# Mutating an antibody against an NAD-dependent epimerase/dehydratase

The target is an NAD-dependent epimerase/dehydratase family protein from Enterobacteriaceae.

Target sequence: MSQVLITGATGLVGGHLLRMLINTPQVSAIAAPTRRPLTDIVGVYNPHDPQLTDALAQVTDPVDIVFCCLGTTRSEAGSKDR

Starting antibody Fv, numbered sequentially along each chain: VH: QVQLQESGPGLVKPSETLSLTCTVSGGSLSSIGYLWGWIRQPPGKGLEWIGSIQNRRWIYYNPSLKSRVTISVDTSKNQFSLKMNSMTAADTAVYYCARLNRYFPDDSPFDYDFYIDYWGQGTLVTVSS VL: QSALTQPPSVSGAPGQRVAISCTGSSANIGAGSAVHWYQQLPRTAPKLLIYGNTNRASGVPDRFSGSQSGTSASLVITGLQPEDEADYFCQSDVNNSAVLVFGTGTKVTVL

Predicted structure:
């Protein structure tokens, strides 16, 4: 079971990926920090702040995988975030 | 595959609290795709949704019951629970636990609704002095 | 929040067609929420029959079909069989909010 962080979830690619992650059985938590609020989605934590770094700082649980949908996708080994 | 089993007392006295537990096998409560719900059916009558939970953060209650209902989850036991306060004879019903799945009509993650893809067998709860 | 309205009962002879209406409002079916259907055989738990207006659950025969239009939905059973004698409930979501509402239920009787 994996905790996933996704950035760029408001974009076309990020939104599609978010839907796919929700349907992925191995995913146990999703954090989707954004500059502006998302429409609420059950199971998706959406900290939001005009300064994205402040929204990211609200993600306090360890993250196993990161998707960056602001132009690229990358994966990152699990980390403790704070 | 996924199986849900209700457990708890079949008899509750008026004004007391009902406590039911649903044990899930063949699936994980930690998977974010699902909600876990309670539905009841008075004998010979229709279905009433009580509430649903995904994690401790997403909890939804029937507005008509919200004031006396608490749903909780214990992921370590793969169980979720219902507590309903101030029971009366009108609360006599078969109680079902259920798994709720998302229906997405399109590719958007924002456009969905929930349906029940698995039901427990149900447990009769009688409220009687 | 109001229940979805269904006829209390419908009946048909074996081999016939029956239809069950499910009438909602602008707050549920009319807001674009899909309609799902459950079959409850006597003295058993309900089971999923149709989800997302038209999709049959696994193992459901193709004589069961669903449709939705406006604020209403319909379940149609063709080639009615004695084992189809059951209660049928529709269900929708209120304003896509994870607040579920069931129909009043329809008893199908096979003559």
């Amino acid at each position: 079971m994996s905790q996933v962080l996704i950035t760029g979830a408001t974009g076309l690619v990020g939104g599609h990926l978010l839907r796919m992650l929700i349907n992925t059985p191995q995913v146990s938590a999703i954090a989707a920090p954004t500059r502006r609020p998302l429409t609420d989605i059950v199971g998706v934590y959406n900290p939001h702040d005009p300064q994205l770094t402040d929204a990211l700082a609200q993600v306090t649980d360890p993250v196993d995988i990161v998707f960056c949908c602001l132009g690229t996708t990358r994966s990152e080994a699990g980390s403790k975030d704070r | 595959q996924v199986q849900l089993q209700e457990s708890g007392p079949g008899l509750v006295k008026p004004s007391e609290t009902l406590s039911l537990t649903c044990t899930v096998s063949g699936g994980s409560l930690s998977s974010i795709g699902y909600l876990w719900g309670w539905i009841r059916q008075p004998p010979g009558k229709g279905l009433e949704w009580i509430g649903s939970i995904q994690n401790r953060r997403w909890i939804y209650y029937n507005p008509s019951l919200k004031s006396r209902v608490t749903i909780s989850v214990d992921t370590s036991k793969n169980q979720f629970s219902l507590k309903m306060n101030s029971m009366t004879a009108a609360d006599t019903a078969v109680y079902y636990c259920a798994r709720l799945n998302r229906y997405f009509p399109d590719d958007s993650p924002f456009d969905y609704d929930f349906y029940i893809d698995y039901w427990g067998q149900g447990t009769l709860v009688t409220v009687s002095s | 929040q109001s229940a979805l309205t269904q006829p209390p009962s419908v009946s048909g002879a074996p081999g016939q067609r029956v239809a069950i209406s499910c009438t909602g409002s602008s707050a549920n079916i009319g807001a674009g929420s899909a309609v799902h259907w459950y079959q409850q055989l006597p003295r058993t738990a309900p089971k999923l029959l149709i989800y997302g207006n038209t999709n049959r659950a696994s193992g459901v025969p193709d004589r069961f079909s669903g449709s939705q239009s406006g604020t209403s939905a319909s379940l149609v059973i063709t080639g009615l069989q004695p084992e189809d004698e059951a209660d049928y409930f529709c269900q929708s979501d209120v304003n896509n909010s994870a607040v579920l509402v069931f129909g009043t239920g329809t008893k199908v009787t096979v003559l």

All structures and binding effects here are computed, not measured.

## Heavy-chain loops around target Val42 and Arg19

Would you keep heavy-chain Leu35Ser + Phe114Arg or drop it?

Result: Drop it; predicted binding suffers badly. In the parent sequence, Leu35 in CDR-H1 and Phe114 in CDR-H3 both rest against target Val42. Polar replacements probably suit that valine poorly, though the design cannot be placed reliably enough to show new contacts.

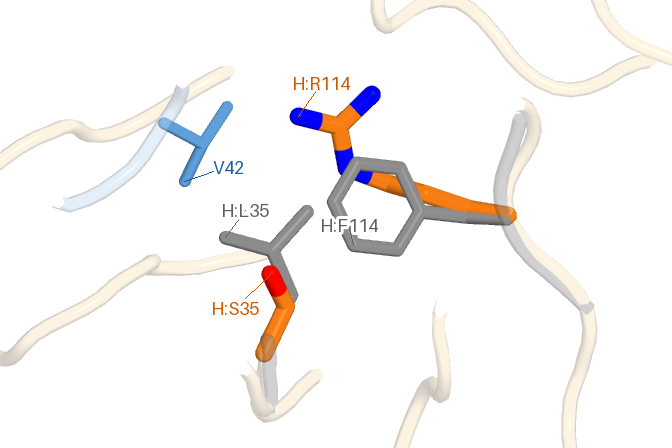
Heavy-chain Leu35Ser + Phe114Arg overlaid on the parent pose near target Val42, with old side chains gray, new ones orange and target residues blue. Each close-up shows one of several predicted models, with close polar atoms joined by dashes; the text follows the consensus of the predictions, so the two can differ.

Is heavy-chain Ser108Ile bad news for binding?

Result: Yes, predicted binding falls sharply. This CDR-H3 serine only grazes target Arg19, and the mutant has no dependable pose. The light contact does not explain the loss; a branched side chain may distort the loop.

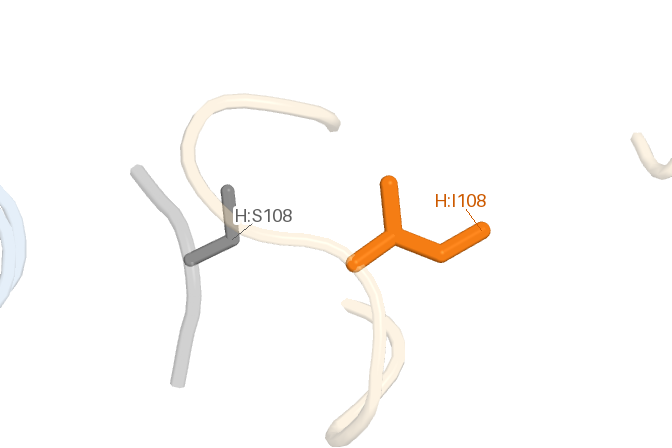
Heavy-chain Ser108Ile overlaid on the parent pose, with no target residue close enough to draw.

Would heavy-chain Ser31Tyr + Leu35Tyr bind more weakly than the parent sequence, or more strongly?

Result: Far more weakly, by prediction. In CDR-H1, Ser31 brushes target Met1, Pro25 and Val27, while Leu35 meets target Val42. The rings may crowd the interface, but their placement is uncertain and neither can be blamed alone.

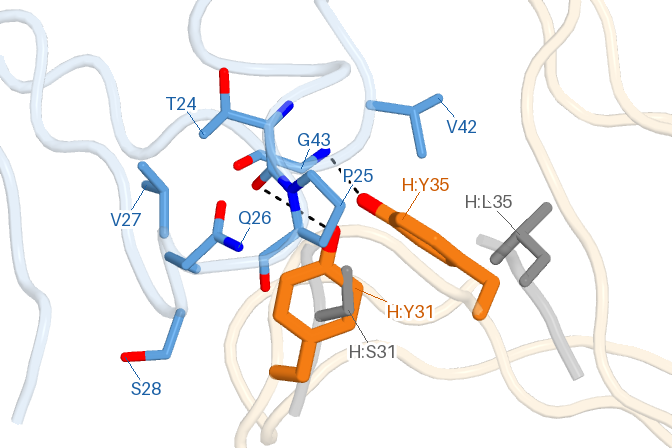
Heavy-chain Ser31Tyr + Leu35Tyr with target Thr24 through Ser28, Val42 and Gly43.

Is heavy-chain Ile32Pro + Phe110Tyr affinity-enhancing, affinity-reducing or affinity-neutral?

Result: Affinity-reducing, as computed, with no reliable pose. Ile32 in CDR-H1 nestles among target Ile22, Val27, Ser28 and Ile30 and shares a backbone hydrogen bond with Val27. Proline, rigid and lacking an amide hydrogen, could disrupt this. Phe110 in CDR-H3 contacts target Leu38, Thr39 and Ile41, a mostly nonpolar patch that may disfavor an added hydroxyl.

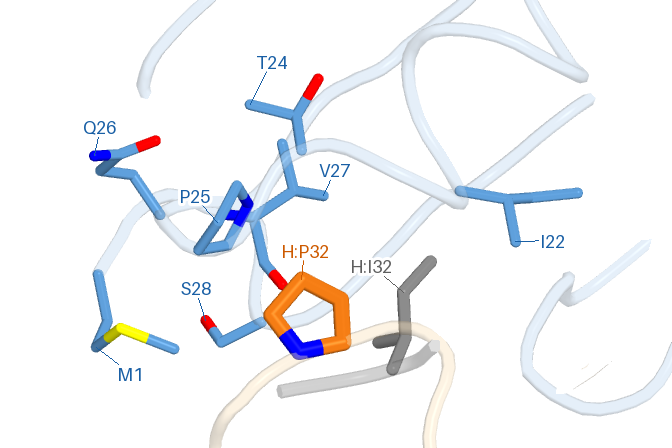
Heavy-chain Ile32Pro overlaid on the parent pose near target Ile22, Val27 and Ser28.

Would you keep or drop heavy-chain Ser31Met + Tyr112Thr?

Result: Drop it; modelled binding suffers. Ser31 has little contact to lose, but Tyr112 in CDR-H3 lies against target Ile41 and hydrogen-bonds to the target Val42 backbone. Threonine may be too short to substitute, although the new contacts are unresolved.

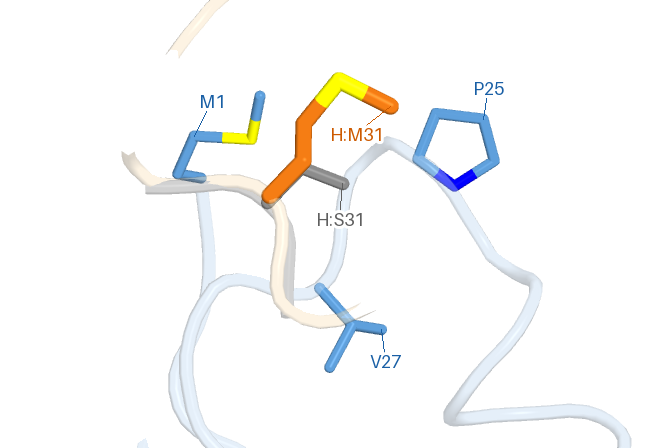
Heavy-chain Ser31Met with target Met1, Pro25 and Val27.

Does heavy-chain Phe110Leu + Tyr112Glu spell trouble for binding?

Result: Yes, predicted binding weakens. Leu110 retains target Ile41 but trades Leu38 and Thr39 for Gly15 and Leu18, both of which heavy-chain Pro109 loses. Glu112 preserves the tyrosine's contacts. The cost may come from the rearranged loop or from placing a charge beside nonpolar target Ile41.

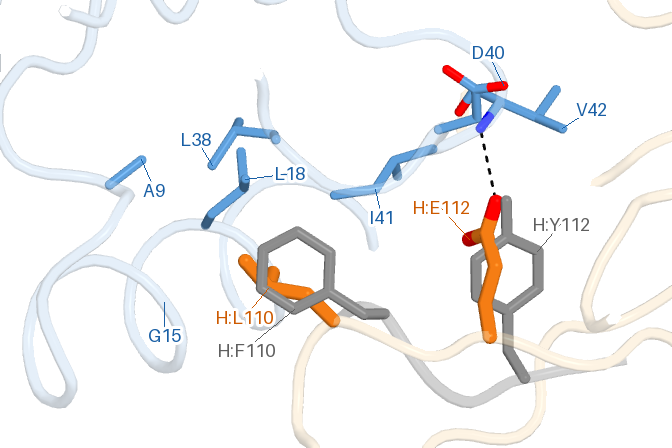
Heavy-chain Phe110Leu + Tyr112Glu with target Gly15, Leu18, Leu38, Ile41 and Val42.

## Target Asn23 and the interface edges

Would heavy-chain Gly33Arg + Tyr112His give weaker or stronger binding than the parent sequence?

Result: Stronger, by prediction, and this design becomes the parent sequence. Gly33 in CDR-H1 scarcely reaches target Ile22, whereas the long arginine lies against target Asn23. His112 retains the tyrosine's contacts and adds packing against target Val42, suggesting that a compact ring fits well. Heavy-chain Leu35, Gln54 and Trp58 lose that valine, while Gln54 gains a hydrogen bond to the target Gly43 backbone. Either mutation could supply the benefit.

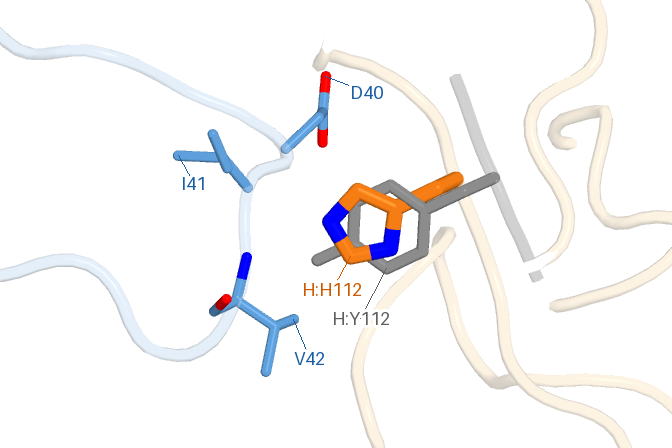
Heavy-chain Tyr112His with target Asp40, Ile41 and Val42.

Does heavy-chain Arg33Tyr enhance affinity, reduce it or leave it alone?

Result: It greatly reduces computed affinity. Arginine contacts target Asn23, while the tyrosine design has no trustworthy pose. A rigid ring may fail to fit where a flexible polar chain, or a tiny glycine, can.

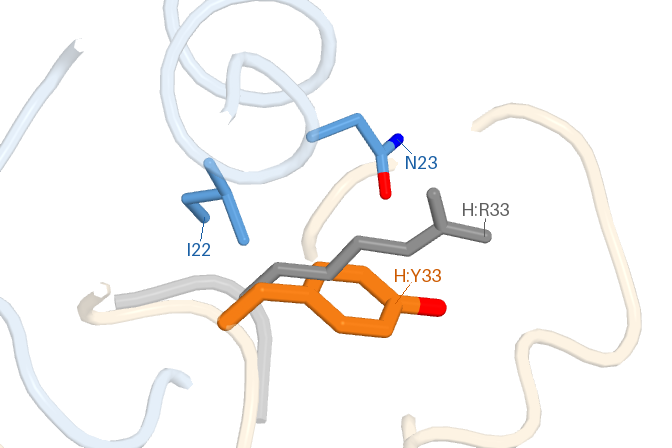
Heavy-chain Arg33Tyr with target Ile22 and Asn23.

Would you keep heavy-chain Ser28Tyr or drop it?

Result: Either way; predicted binding hardly shifts, and the parent sequence stays. This CDR-H1 serine skims target Met1, and tyrosine finds no lasting contact, so the position appears peripheral.

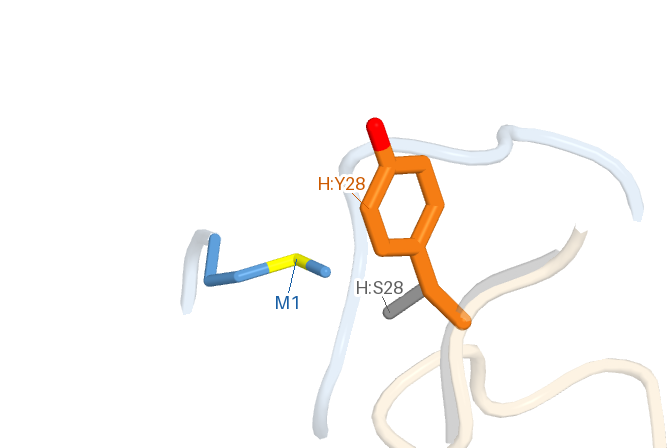
Heavy-chain Ser28Tyr with target Met1.

Is light-chain Ala98Lys bad news for binding?

Result: No, the prediction is neutral, and the mutation is not carried forward. Both residues touch target Val42 from CDR-L3, lysine perhaps through its hydrocarbon stem. Heavy-chain Leu35, Trp58 and Arg102 gain packing against that valine while heavy-chain Gln54 loses target Gly43, changes that may offset each other.

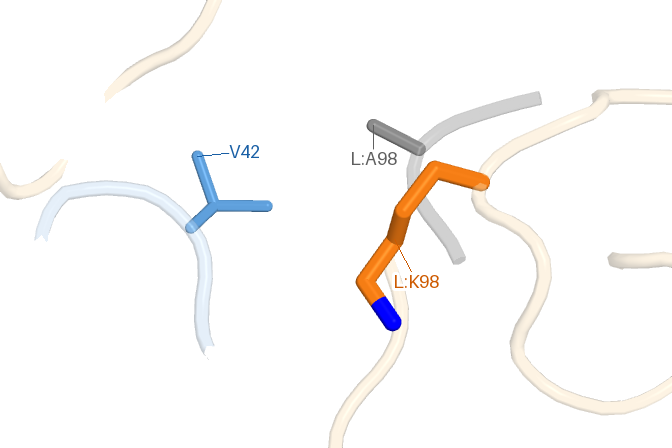
Light-chain Ala98Lys with target Val42.

## The target's Val42–Tyr45 loop, helix and N-terminus

Would heavy-chain Ser31Arg + Trp58Phe bind more weakly than the parent sequence, or more strongly?

Result: More strongly, as modelled, and both mutations join the parent sequence. Where serine makes only glancing contact, Arg31 reaches a hydrogen bond with the target Asn23 backbone and leans on target Pro25. In CDR-H2, Phe58 gives up tryptophan's hydrogen bond to the target Gly43 backbone but still covers Gly43, Val44 and Tyr45. Arginine's reach or the smaller ring could explain the gain.

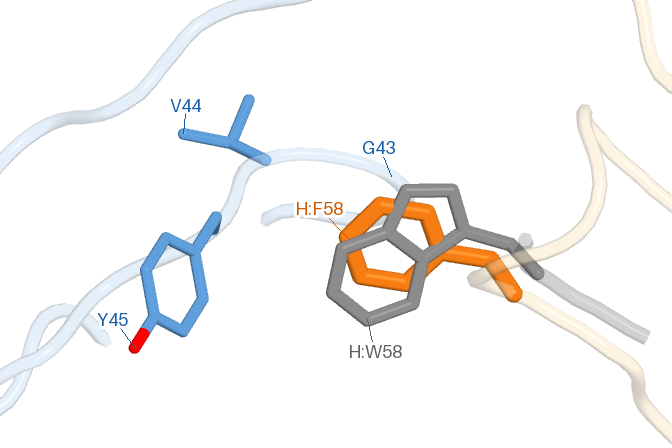
Heavy-chain Trp58Phe with target Gly43, Val44 and Tyr45.

How would you categorise heavy-chain Arg102Ile + Phe114Trp: affinity-enhancing, reducing or neutral?

Result: Strongly affinity-reducing, by prediction. In CDR-H3, Ile102 still meets target Ile22 but cannot make arginine's hydrogen bond to the target Val42 backbone. Trp114, despite its size, loses most of phenylalanine's contact with that valine. A salt bridge between heavy-chain Arg57 and target Asp61 also disappears, so the damage may extend beyond the mutated sites.

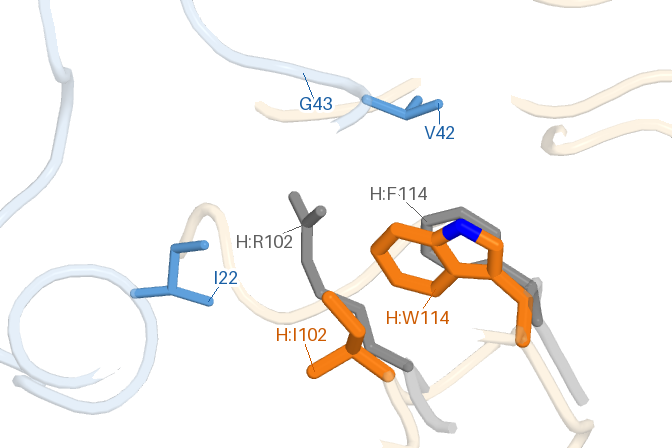
Heavy-chain Arg102Ile + Phe114Trp with target Ile22, Val42 and Gly43.

Is heavy-chain Arg33Gln + Asp106Gly one to keep or drop?

Result: Drop it; expected binding declines. In the current parent sequence, Arg33 hydrogen-bonds to target Asn23, which the shorter glutamine hardly reaches. Gly106 in CDR-H3 preserves the backbone hydrogen bond to target Arg19, but heavy-chain Ser108 loses its own, possibly because glycine loosens the loop.

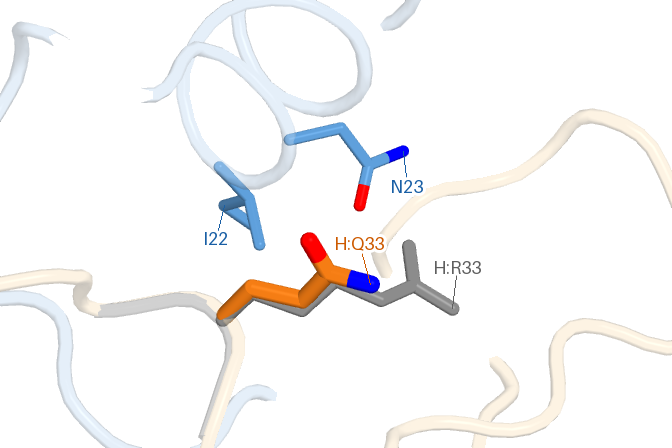
Heavy-chain Arg33Gln with target Ile22 and Asn23.

Is heavy-chain Phe58Trp + Asn101Lys bad news for binding?

Result: Yes, predicted binding drops steeply. Both rings cover target Gly43 through Tyr45, and neither residue at CDR-H3 position 101 holds a steady target contact, so direct contacts offer no explanation. Heavy-chain Asp107 and Ser108 lose their backbone hydrogen bonds to target Arg19, hinting that lysine reshapes the loop, though tryptophan may contribute.

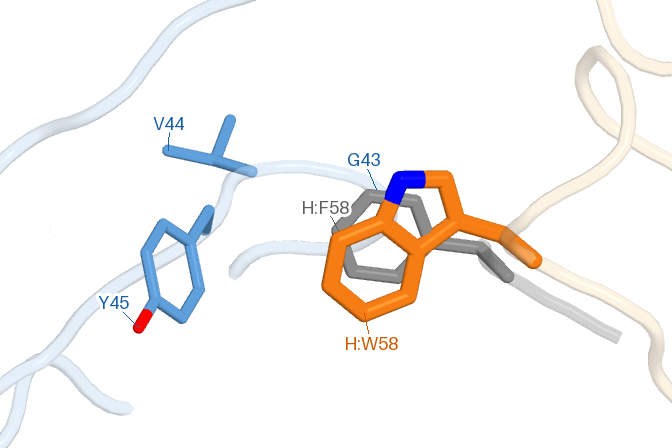
Heavy-chain Phe58Trp with target Gly43, Val44 and Tyr45.

Would heavy-chain Ser30Gly give weaker or stronger binding than the parent sequence?

Result: Stronger, by prediction, and the mutation is kept. This CDR-H1 serine rests on target Met1, whereas glycine only brushes target Met1, Val27 and Ser28. Nearby, heavy-chain Ile32 trades packing against target Ser28 for Val27 and Ala29 and regains its backbone hydrogen bond with Val27. Glycine's flexibility may let the loop settle more snugly.

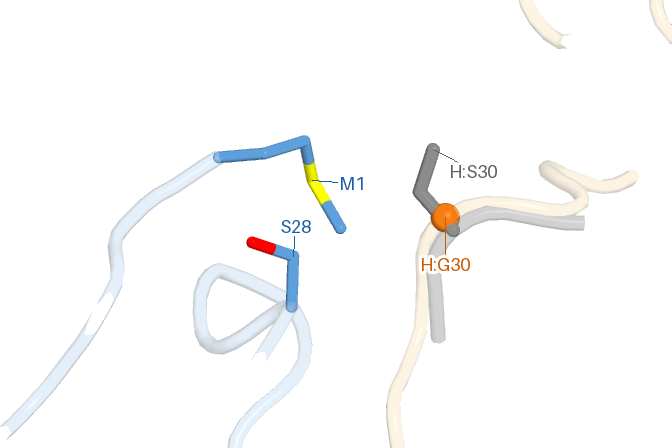
Heavy-chain Ser30Gly with target Met1 and Ser28.

## The whole interface

The best design carries heavy-chain Ser30Gly + Ser31Arg + Gly33Arg + Trp58Phe + Tyr112His and is predicted to bind far better than the starting antibody.

Final sequence: VH: QVQLQESGPGLVKPSETLSLTCTVSGGSLGRIRYLWGWIRQPPGKGLEWIGSIQNRRFIYYNPSLKSRVTISVDTSKNQFSLKMNSMTAADTAVYYCARLNRYFPDDSPFDHDFYIDYWGQGTLVTVSS VL: QSALTQPPSVSGAPGQRVAISCTGSSANIGAGSAVHWYQQLPRTAPKLLIYGNTNRASGVPDRFSGSQSGTSASLVITGLQPEDEADYFCQSDVNNSAVLVFGTGTKVTVL

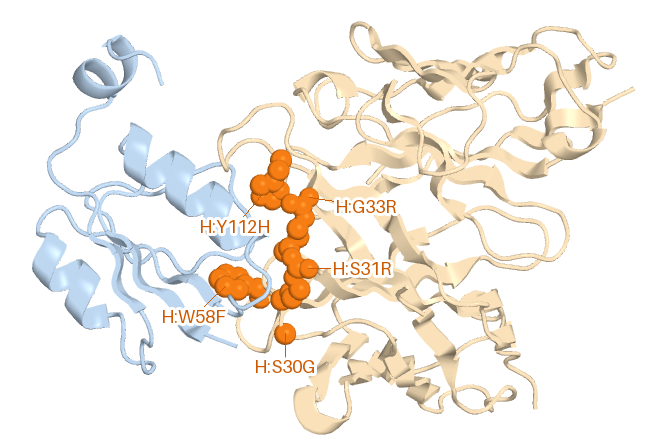
The final complex, with the target pale blue, the antibody pale orange and side chains that differ from the start as orange spheres.

What does this target want from a binder?

Along target Ile41 through Tyr45, the predictions favor rings for packing and polar groups for the exposed backbone. Heavy-chain Phe58, Tyr60, His112 and Phe114 supply the rings, while Gln54, Tyr60, Arg102 and His112 supply hydrogen bonds. Heavy-chain Arg57 adds a salt bridge to target Asp61.

Around target Ile22 through Ile30, they favor a flexible glycine at heavy-chain position 30, hydrophobic Ile32, and long polar arginines at 31 and 33, although both arginines arrive in paired mutations. At the CDR-H3 tip, they favor a small serine at 108, with the backbone of residues 106 to 108 holding target Arg19, and nonpolar Pro109 and Phe110 against target Leu18 and Leu38, respectively.

The predictions argue most clearly against heavy-chain Tyr33 and Ile108. Paired mutations also suggest avoiding heavy-chain Pro32 and Lys101, removal of the ring at 112, and replacement of Leu35, Arg102, Phe110 or Phe114.